# A Nanobody on a Cupin-Domain Protein: A Walk Through the Substitutions

We began with two sequences. The target was a cupin domain-containing protein from Spirochaetales, and the binder was a nanobody, numbered sequentially along the chain shown.

Target sequence: MASISEVIKKYNLSPLPGEGGFFRFITEFGNAGCIYYLITKSTFSSMHKLTDDELWFFLEGGTSEQLIIDSNGKEEIRVLNQDNRDSLVNGGSFQGTRLLDGEYALFSTVMSPKYSDDMYSSPDEEFLLSHPKAKEFLN

Starting nanobody: QVQLVETGGGLVQPGGSLRLSCTASGFTFSSNIMTWYRQAPGKQRELVAVISSDGDYINYTDSVRGRFTISRDNTKNMVYLQMNSLKPEDTAVYYCNVLPSSSWGQGTQVTVSS

The two are predicted to dock like this:
């Protein structure tokens, strides 16, 4: 059984600024970019919005819970684990992903076009008041 | 249970330096990854530095790379954060932690102000 220490060292992961968790850039292909992404109970994917689609693939670890809130305010909970390995989050949706059990969860995520800082925004106070469940997905 | 005690915070001018210390107990210190986080008022907690058990893996968030240095002393169960070239945006409460623990200490306040 892999420990969180072994995984972080093996994949040479580093802190992900803003959002939280650990990541490492893998490659570009076409106009897409992909990363390894790892969360723990102490640092995870904070609620945020991307302007473009992000595709998540579960690789290993414990079960994660993903809250997605689309541009119309519709909330959806998805589970990511060994039995539920993929999630496409459409651009314009708010999303947050937290660890429910185990020491970590490891993913690969892909964005096309590749990530740039101008795609990312944090929820404001009005959004959090309208969607109180989103507060459970903040670092 | 995990216990973490952070010390060394204070008030410093921009460009100054501080050295934070963390005493850790309740787990096998020499076998675990140690981390430093910070949380500014109204902001989410941010992971800033990571060091492996034997020190052969060290990493930082981009905003502190080249300015902060994490280190550890496994004989004393201590982890340190040397903070140089401090900026007002480094103002925060700083916390150490051990992965994968979700327990937190009280932290130590760092204030960078002219």
């Amino acid at each position: 059984m892999a420990s969180i220490s072994e995984v972080i060292k093996k994949y040479n992961l580093s802190p992900l600024p803003g959002e939280g968790g650990f990541f490492r850039f893998i490659t570009e292909f076409g106009n897409a970019g992909c990363i390894y992404y790892l969360i723990t109970k102490s640092t995870f994917s904070s609620m945020h919005k991307l302007t473009d689609d992000e595709l998540w693939f579960f690789l290993e670890g414990g079960t994660s819970e993903q809250l997605i809130i689309d541009s119309n305010g519709k909330e959806e909970i998805r589970v990511l684990n060994q039995d539920n390995r993929d999630s496409l989050v459409n651009g314009g949706s708010f999303q947050g992903t937290r660890l429910l059990d185990g020491e970590y969860a490891l993913f690969s995520t892909v964005m096309s076009p590749k990530y740039s800082d101008d795609m990312y925004s944090s929820p404001d106070e009005e959004f959090l008041l309208s969607h109180p469940k989103a507060k459970e997905f903040l670092n | 249970q995990v216990q973490l005690v952070e010390t060394g915070g204070g008030l410093v001018q921009p460009g100054g330096s501080l050295r934070l210390s963390c005493t850790a107990s309740g787990f096998t210190f020499s076998s675990n990854i140690m981390t430093w986080y910070r949380q500014a008022p109204g902001k989410q907690r941010e992971l800033v530095a990571v060091i492996s058990s034997d020190g052969d893996y060290i990493n930082y968030t981009d905003s502190v790379r080249g300015r902060f240095t994490i280190s550890r002393d496994n004989t004393k169960n201590m982890v340190y954060l040397q903070m140089n070239s401090l900026k007002p945006e480094d103002t925060a409460v700083y916390y150490c932690n051990v992965l994968p623990s979700s327990s937190w200490g009280q932290g130590t306040q760092v204030t960078v102000s002219s």

The site combined several kinds of surface. The target's Ile4, Ser5, Ile8 and Lys9 lay on helices, with Ile8 offering grease and Lys9 a positive charge. Beside them, Ser14, Pro15 and Phe22 lay on strands, and Leu13 sat in a loop.

In the starting model, the binder's Ile33 (CDR1) packed on Ser5 and Ile8. From CDR2, Val50 lay against Phe22, Asp56 formed a salt bridge with Lys9, and Tyr57 and Asn59 both hydrogen-bonded to the backbone of Leu13. Leu99 (CDR3) nestled against Ile4 and Phe22, while the framework's Leu47 covered Pro15 and Phe22.

Every structure here, and every gain or loss in binding, was a model's computed forecast; nobody had measured any of it. Each step was compared with the incumbent, the best design so far.

## Step 1: Ile33→Thr / Val50→Met / Tyr57→Glu

This triple substitution was predicted to bind far worse than the starting design, which remained the incumbent. Before it, Ile33 packed on the target's Ser5 and Ile8, Val50 on Phe22, and Tyr57 on Ile8, Lys9 and Asn12. Afterward the model could not place the complex with confidence, so there were no new contacts to read. Trading greasy Ile33 for polar threonine may have hurt, but the three changes could not be separated.

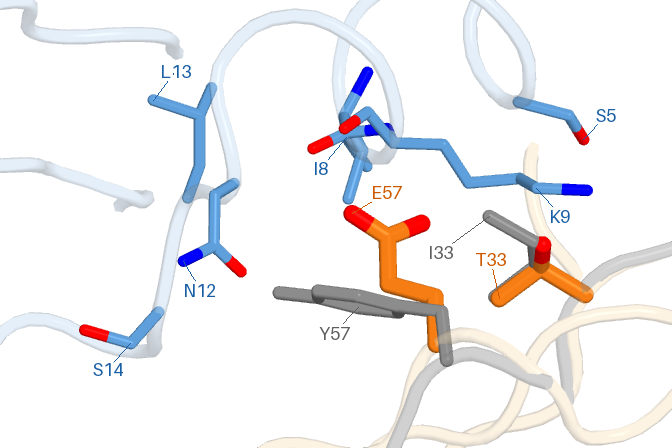
Close-up of Tyr57→Glu and Ile33→Thr, laid onto the earlier design's pose, with the target's Ser5, Ile8, Lys9, Asn12, Leu13 and Ser14; old side chains are gray, new ones orange and target residues blue. Each close-up shows one of several predicted models, with close polar atoms joined by dashes; the text goes by what most predictions agree on, which may be fewer bonds.

## Step 2: Tyr57→Glu / Leu99→Phe

Predicted affinity fell sharply with this pair, and the starting design stayed the incumbent. Tyr57 had reached Ile8, Lys9, Asn12 and the backbone of Leu13; Leu99, in CDR3, had packed on Ile4 and Phe22. No trustworthy arrangement came back for the variant. Either substitution, or both, could have been responsible.

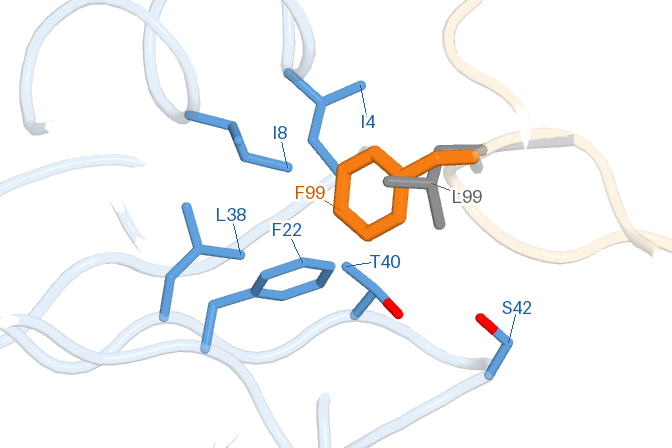
Close-up of Leu99→Phe, laid onto the earlier design's pose, with the target's Ile4, Ile8, Phe22, Leu38, Thr40 and Ser42.

## Step 3: Tyr57→Phe

This single substitution ranked about level with the incumbent, which was kept. Phenylalanine is tyrosine without the hydroxyl. Phe57 still packed on the target's Ile8, Lys9 and Asn12, but the hydrogen bond to Leu13's backbone was gone. The inference was that, in this design, the ring's packing mattered more than that polar contact.

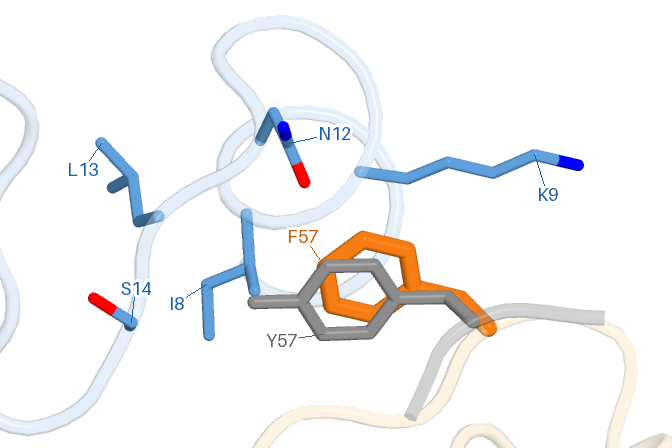
Close-up of Tyr57→Phe with the target's Ile8, Lys9, Asn12, Leu13 and Ser14.

## Step 4: Leu99→Phe

Tested alone, this substitution was predicted to destabilize the complex severely, and the incumbent stood. Leu99 had filled a greasy spot between the target's Ile4 and Phe22. Phenylalanine is greasy too, so lost hydrophobicity was an unlikely culprit; its larger, flat ring may simply not have fitted. The model offered no reliable pose to confirm that.

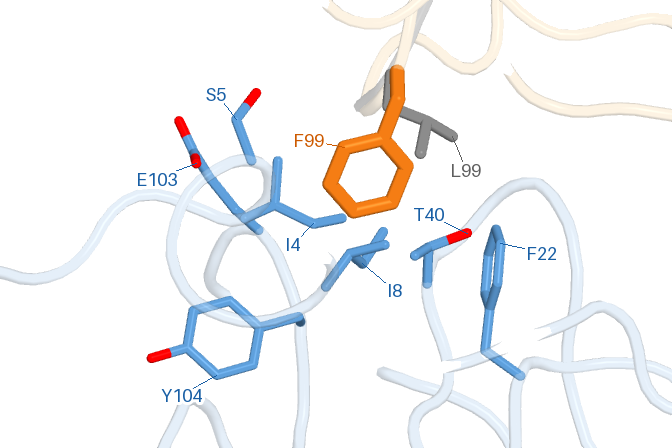
Close-up of Leu99→Phe, laid onto the earlier design's pose, with the target's Ile4, Ser5, Ile8, Phe22, Thr40, Glu103 and Tyr104.

## Step 5: Ile33→His / Tyr57→Ile / Ser101→Asn

The variant ranked far worse, leaving the incumbent in place. Ile33 had packed on the target's Ser5 and Ile8, Tyr57 on the neighboring Ile8, Lys9 and Asn12, and Ser101, in CDR3, had only brushed Ser42. The new interface could not be modelled confidently. Histidine is more polar than isoleucine and may have suited Ile8 poorly, but nothing here isolated it.

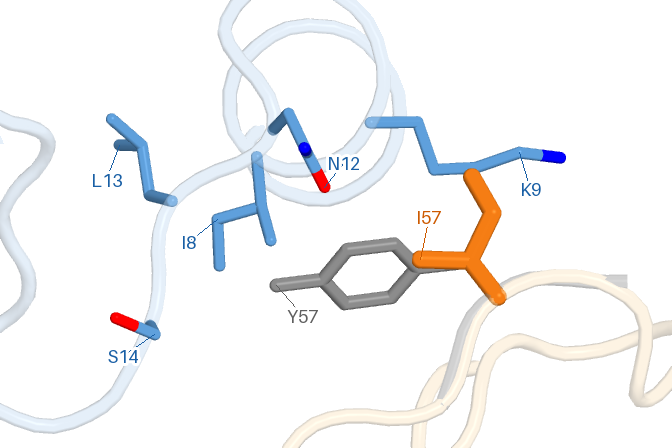
Close-up of Tyr57→Ile, laid onto the earlier design's pose, with the target's Ile8, Lys9, Asn12, Leu13 and Ser14.

## Step 6: Asp56→Lys / Pro100→Leu / Ser102→Arg

This set was predicted to bind far worse, and the incumbent was unchanged. Asp56 had paired with the target's Lys9, Pro100 had packed on Glu103, and Ser102 had lightly touched Lys41. Two of the substitutions put positive charge near target lysines, so repulsion was a plausible reason. With no dependable pose and three changes at once, it remained only plausible.

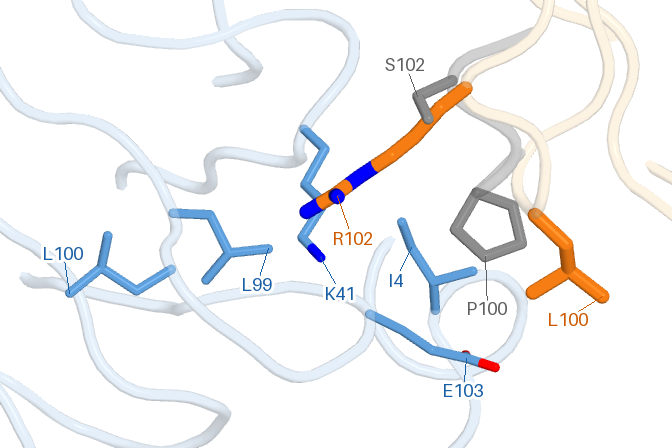
Close-up of Pro100→Leu and Ser102→Arg, laid onto the earlier design's pose, with the target's Ile4, Lys41, Leu99, Leu100 and Glu103.

## Step 7: Val50→Lys

Predicted affinity dropped steeply with this one substitution, so the incumbent held. Val50, in CDR2, had packed on the target's Phe22. Lysine put a long, charged side chain where a small greasy one had been, a likely mismatch with that aromatic surface. The model did not settle on a pose.

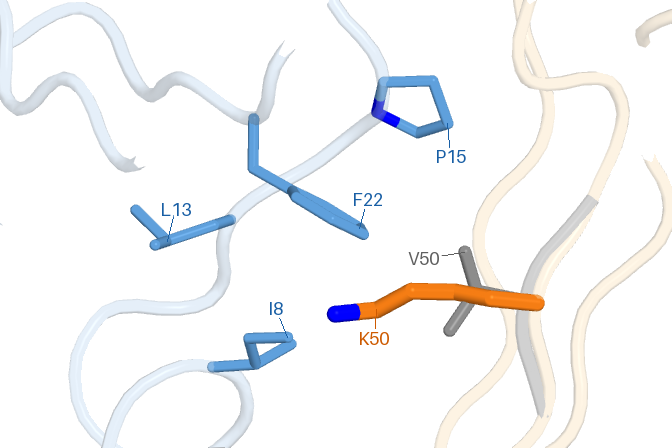
Close-up of Val50→Lys, laid onto the earlier design's pose, with the target's Ile8, Leu13, Pro15 and Phe22.

## Step 8: Ser52→Tyr

This substitution, too, was predicted to destabilize the complex strongly, and the incumbent stayed. Ser52, in CDR2, had made only slight contact with the target's Lys9, so little was there to lose. The likelier problem was what arrived: a bulky ring in place of a very small side chain. Again, no confident placement was available to test the idea.

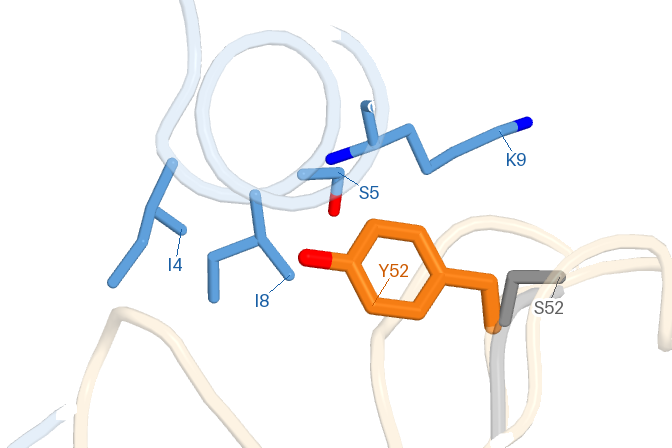
Close-up of Ser52→Tyr, laid onto the earlier design's pose, with the target's Ile4, Ser5, Ile8 and Lys9.

## Step 9: Asn59→Thr / Leu99→Glu

This pair was predicted to bind far better and became the new incumbent, carrying Thr59 and Glu99 forward. Thr59 kept its packing on the target's Ser14 and Pro15 but lost the hydrogen bond to Leu13's backbone. Glu99 gave up Phe22, stayed on Ile4, and gained packing on Thr40 with hydrogen bonds to Thr40 and Ser42. Elsewhere, the binder's Tyr57 now hydrogen-bonded to Asn12, while Ile33 lost Ser5.

Glu99's polar partners offered a reasonable explanation, yet the two substitutions were never tested apart.

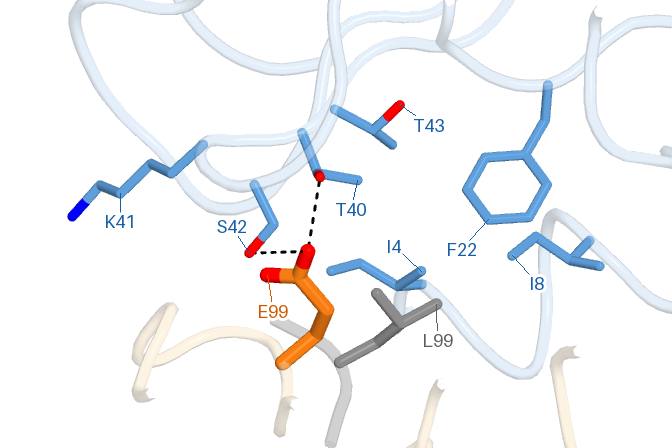
Close-up of Leu99→Glu with the target's Ile4, Ile8, Phe22, Thr40, Lys41, Ser42 and Thr43.

## Step 10: Glu99→Tyr

The substitution ranked far worse than the new incumbent, which was retained. Glu99 had been hydrogen-bonding to the target's Thr40 and Ser42 while packing on Ile4. Tyrosine can also form hydrogen bonds, but it is bulkier and carries no charge. As with phenylalanine here earlier, a large ring seemed ill-suited to the spot, though the pose was too uncertain to show why.

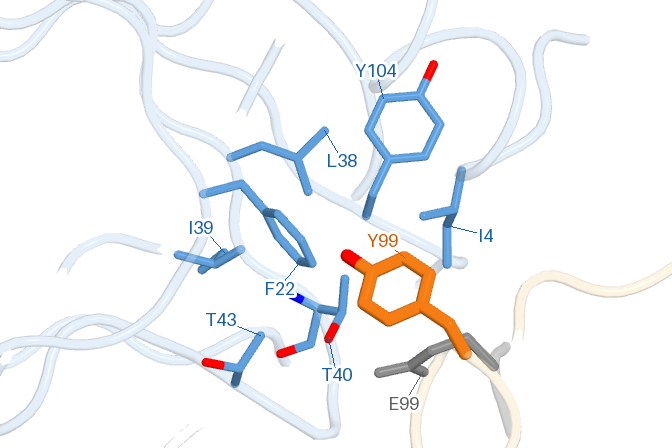
Close-up of Glu99→Tyr, laid onto the earlier design's pose, with the target's Ile4, Phe22, Leu38, Ile39, Thr40, Thr43 and Tyr104.

## Step 11: Tyr57→Phe / Glu99→Gly

Predicted affinity fell heavily, and the incumbent remained. Phe57 removed the hydroxyl from a residue now hydrogen-bonded to the target's Asn12 and Leu13's backbone. Gly99 removed a whole side chain that had engaged Ile4, Thr40 and Ser42. The second loss looked the more serious, since Tyr57→Phe had been neutral in the starting design, but that was a different background and the pair was not separated.

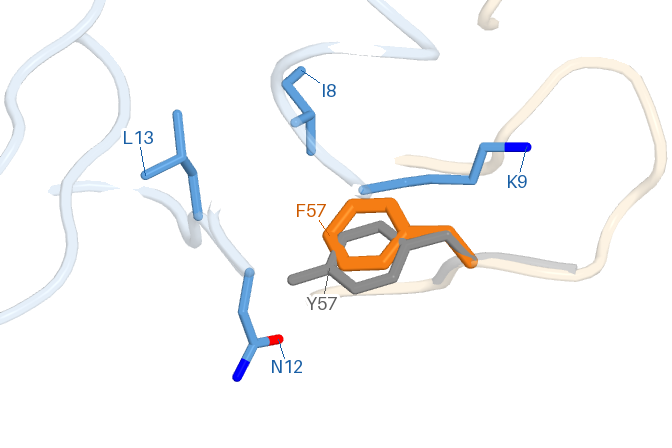
Close-up of Tyr57→Phe, laid onto the earlier design's pose, with the target's Ile8, Lys9, Asn12 and Leu13.

## Step 12: Asp56→Gln

This substitution was predicted to bind worse, a plain loss rather than a collapse, and the incumbent was kept. Asp56 had packed on the target's Lys9 and formed a salt bridge with it; Gln56, similar in polarity but uncharged, held no steady contact. Tyr57 also lost its hydrogen bond to Asn12, and Thr59 its packing on Ser14. Losing the negative charge near Lys9 was the likely cost.

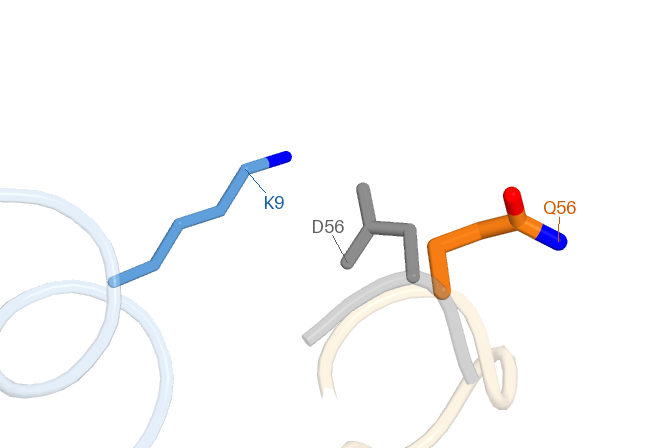
Close-up of Asp56→Gln with the target's Lys9.

## Step 13: Tyr57→Arg / Glu99→Trp

The pair was predicted to destabilize the complex severely, so the incumbent stood. Arg57 brought positive charge toward the target's Lys9, while Trp99 replaced the acid facing Thr40 and Ser42 with a large ring. Either could plausibly have done harm. No confident pose emerged to apportion the blame.

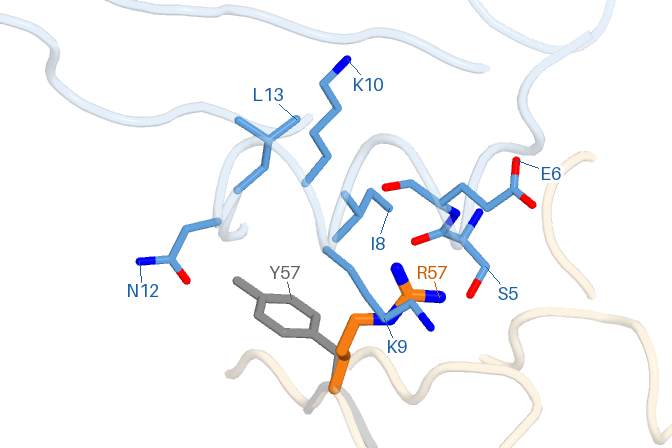
Close-up of Tyr57→Arg, laid onto the earlier design's pose, with the target's Ser5, Glu6, Ile8, Lys9, Lys10, Asn12 and Leu13.

## Step 14: Ser53→Ala

This single substitution was predicted to bind better, and Ala53 joined the incumbent. The side chain, in CDR2, only grazed the target's Ser5 both before and after. The one listed change was elsewhere: the binder's Ile33 packed on Ser5 again. That might have helped, but the contacts did not really account for the gain.

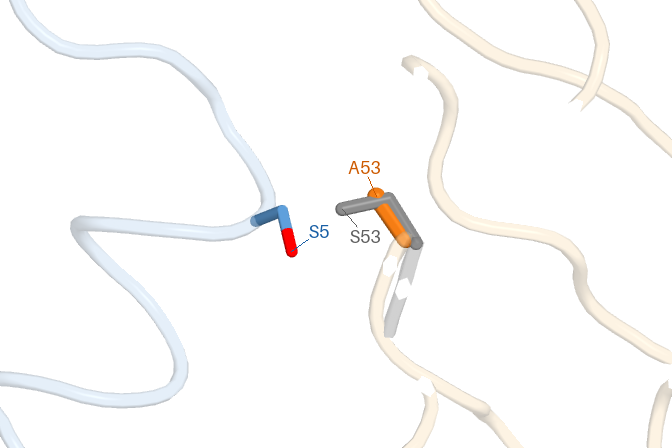
Close-up of Ser53→Ala with the target's Ser5.

## Step 15: Asp56→Glu / Tyr57→Val / Val98→Thr

Ranked better than its predecessor, this triple became the incumbent, with all three substitutions carried forward. Glu56 kept the negative charge but no steady contact with the target's Lys9. Val57 gave up the hydrogen bonds to Asn12 and Leu13's backbone, yet packed on Ser5, Ile8 and Lys9. Thr98 merely touched Ser42.

Meanwhile, Thr59 gained packing on Ile8 and Phe22 and a hydrogen bond to Leu13's backbone. That fuller role for Thr59 may have offset the losses; which substitution deserved credit was unresolved.

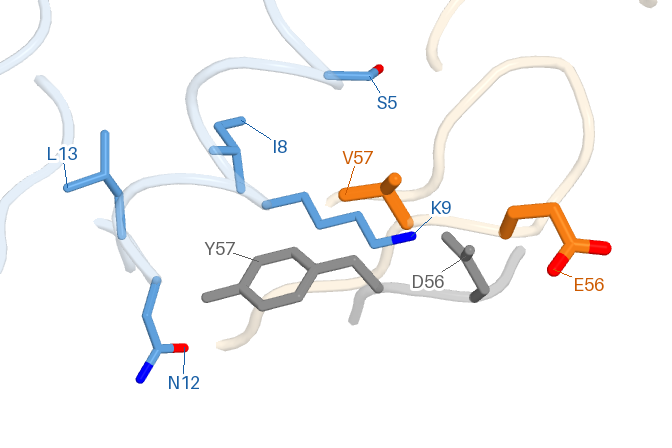
Close-up of Tyr57→Val and Asp56→Glu with the target's Ser5, Ile8, Lys9, Asn12 and Leu13.

## Step 16: Ser101→Thr

The substitution left predicted affinity essentially unchanged, and the incumbent kept Ser101. That residue's backbone already hydrogen-bonded to the target's Ser42. Thr101 preserved this and added side-chain packing and a hydrogen bond to the same residue. The extra contacts brought no predicted benefit, and the model gave no clear reason.

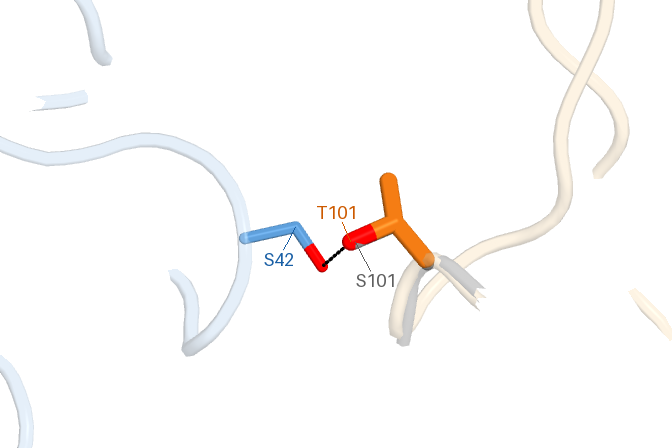
Close-up of Ser101→Thr with the target's Ser42.

## The final design

The best design was therefore the one from Step 15, predicted to bind far better than the start. It carried Ala53, Glu56, Val57, Thr59, Thr98 and Glu99.

Final nanobody: QVQLVETGGGLVQPGGSLRLSCTASGFTFSSNIMTWYRQAPGKQRELVAVISADGEVITYTDSVRGRFTISRDNTKNMVYLQMNSLKPEDTAVYYCNTEPSSSWGQGTQVTVSS

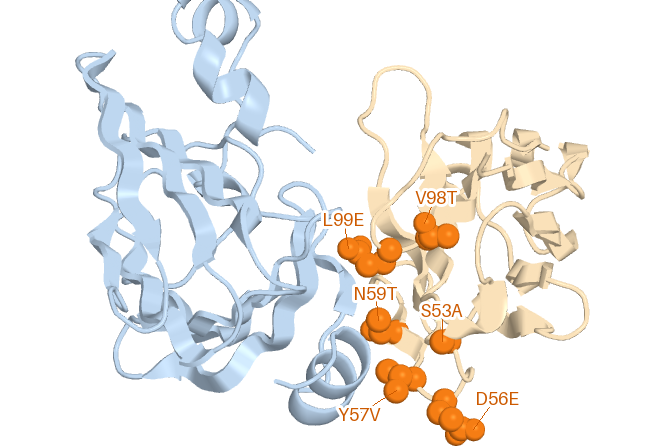
The whole final complex, with the target in pale blue, the binder in pale orange, and the side chains that differ from the start as orange spheres.

## What this target wanted from a binder

The predictions favored a greasy CDR2 face. Val50 belonged against the target's Phe22, where lysine failed on its own, and the framework's Leu47 covered Pro15 and Phe22 alongside it. Position 57 favored a side chain that packs on Ile8 and Lys9: phenylalanine matched tyrosine at the start, and valine appeared in a winning set. Glutamate, arginine and isoleucine there appeared only in failed combinations, so none was condemned by itself.

At position 59, threonine was favored, with some doubt because it arrived alongside Glu99. In the final model it packed on Ile8, Ser14 and Phe22 and hydrogen-bonded to Leu13's backbone.

Position 99 favored glutamate, which could engage Thr40 and Ser42 while resting on Ile4. Large aromatic rings were best avoided: phenylalanine and tyrosine each failed alone, in different backgrounds. Next door, Ser101's backbone met Ser42, and enlarging its side chain to threonine gained nothing.

Near Lys9, the predictions favored a negative charge at position 56. Neutral glutamine was worse, though glutamate succeeded without a steady contact, so the salt bridge itself was not shown to be essential. Finally, small side chains were favored at 52 and 53: tyrosine at 52 was strongly disfavored, and alanine at 53 helped for reasons the contacts left open. Ile33 was best left greasy, a tentative lesson, since its replacements were tried only in company.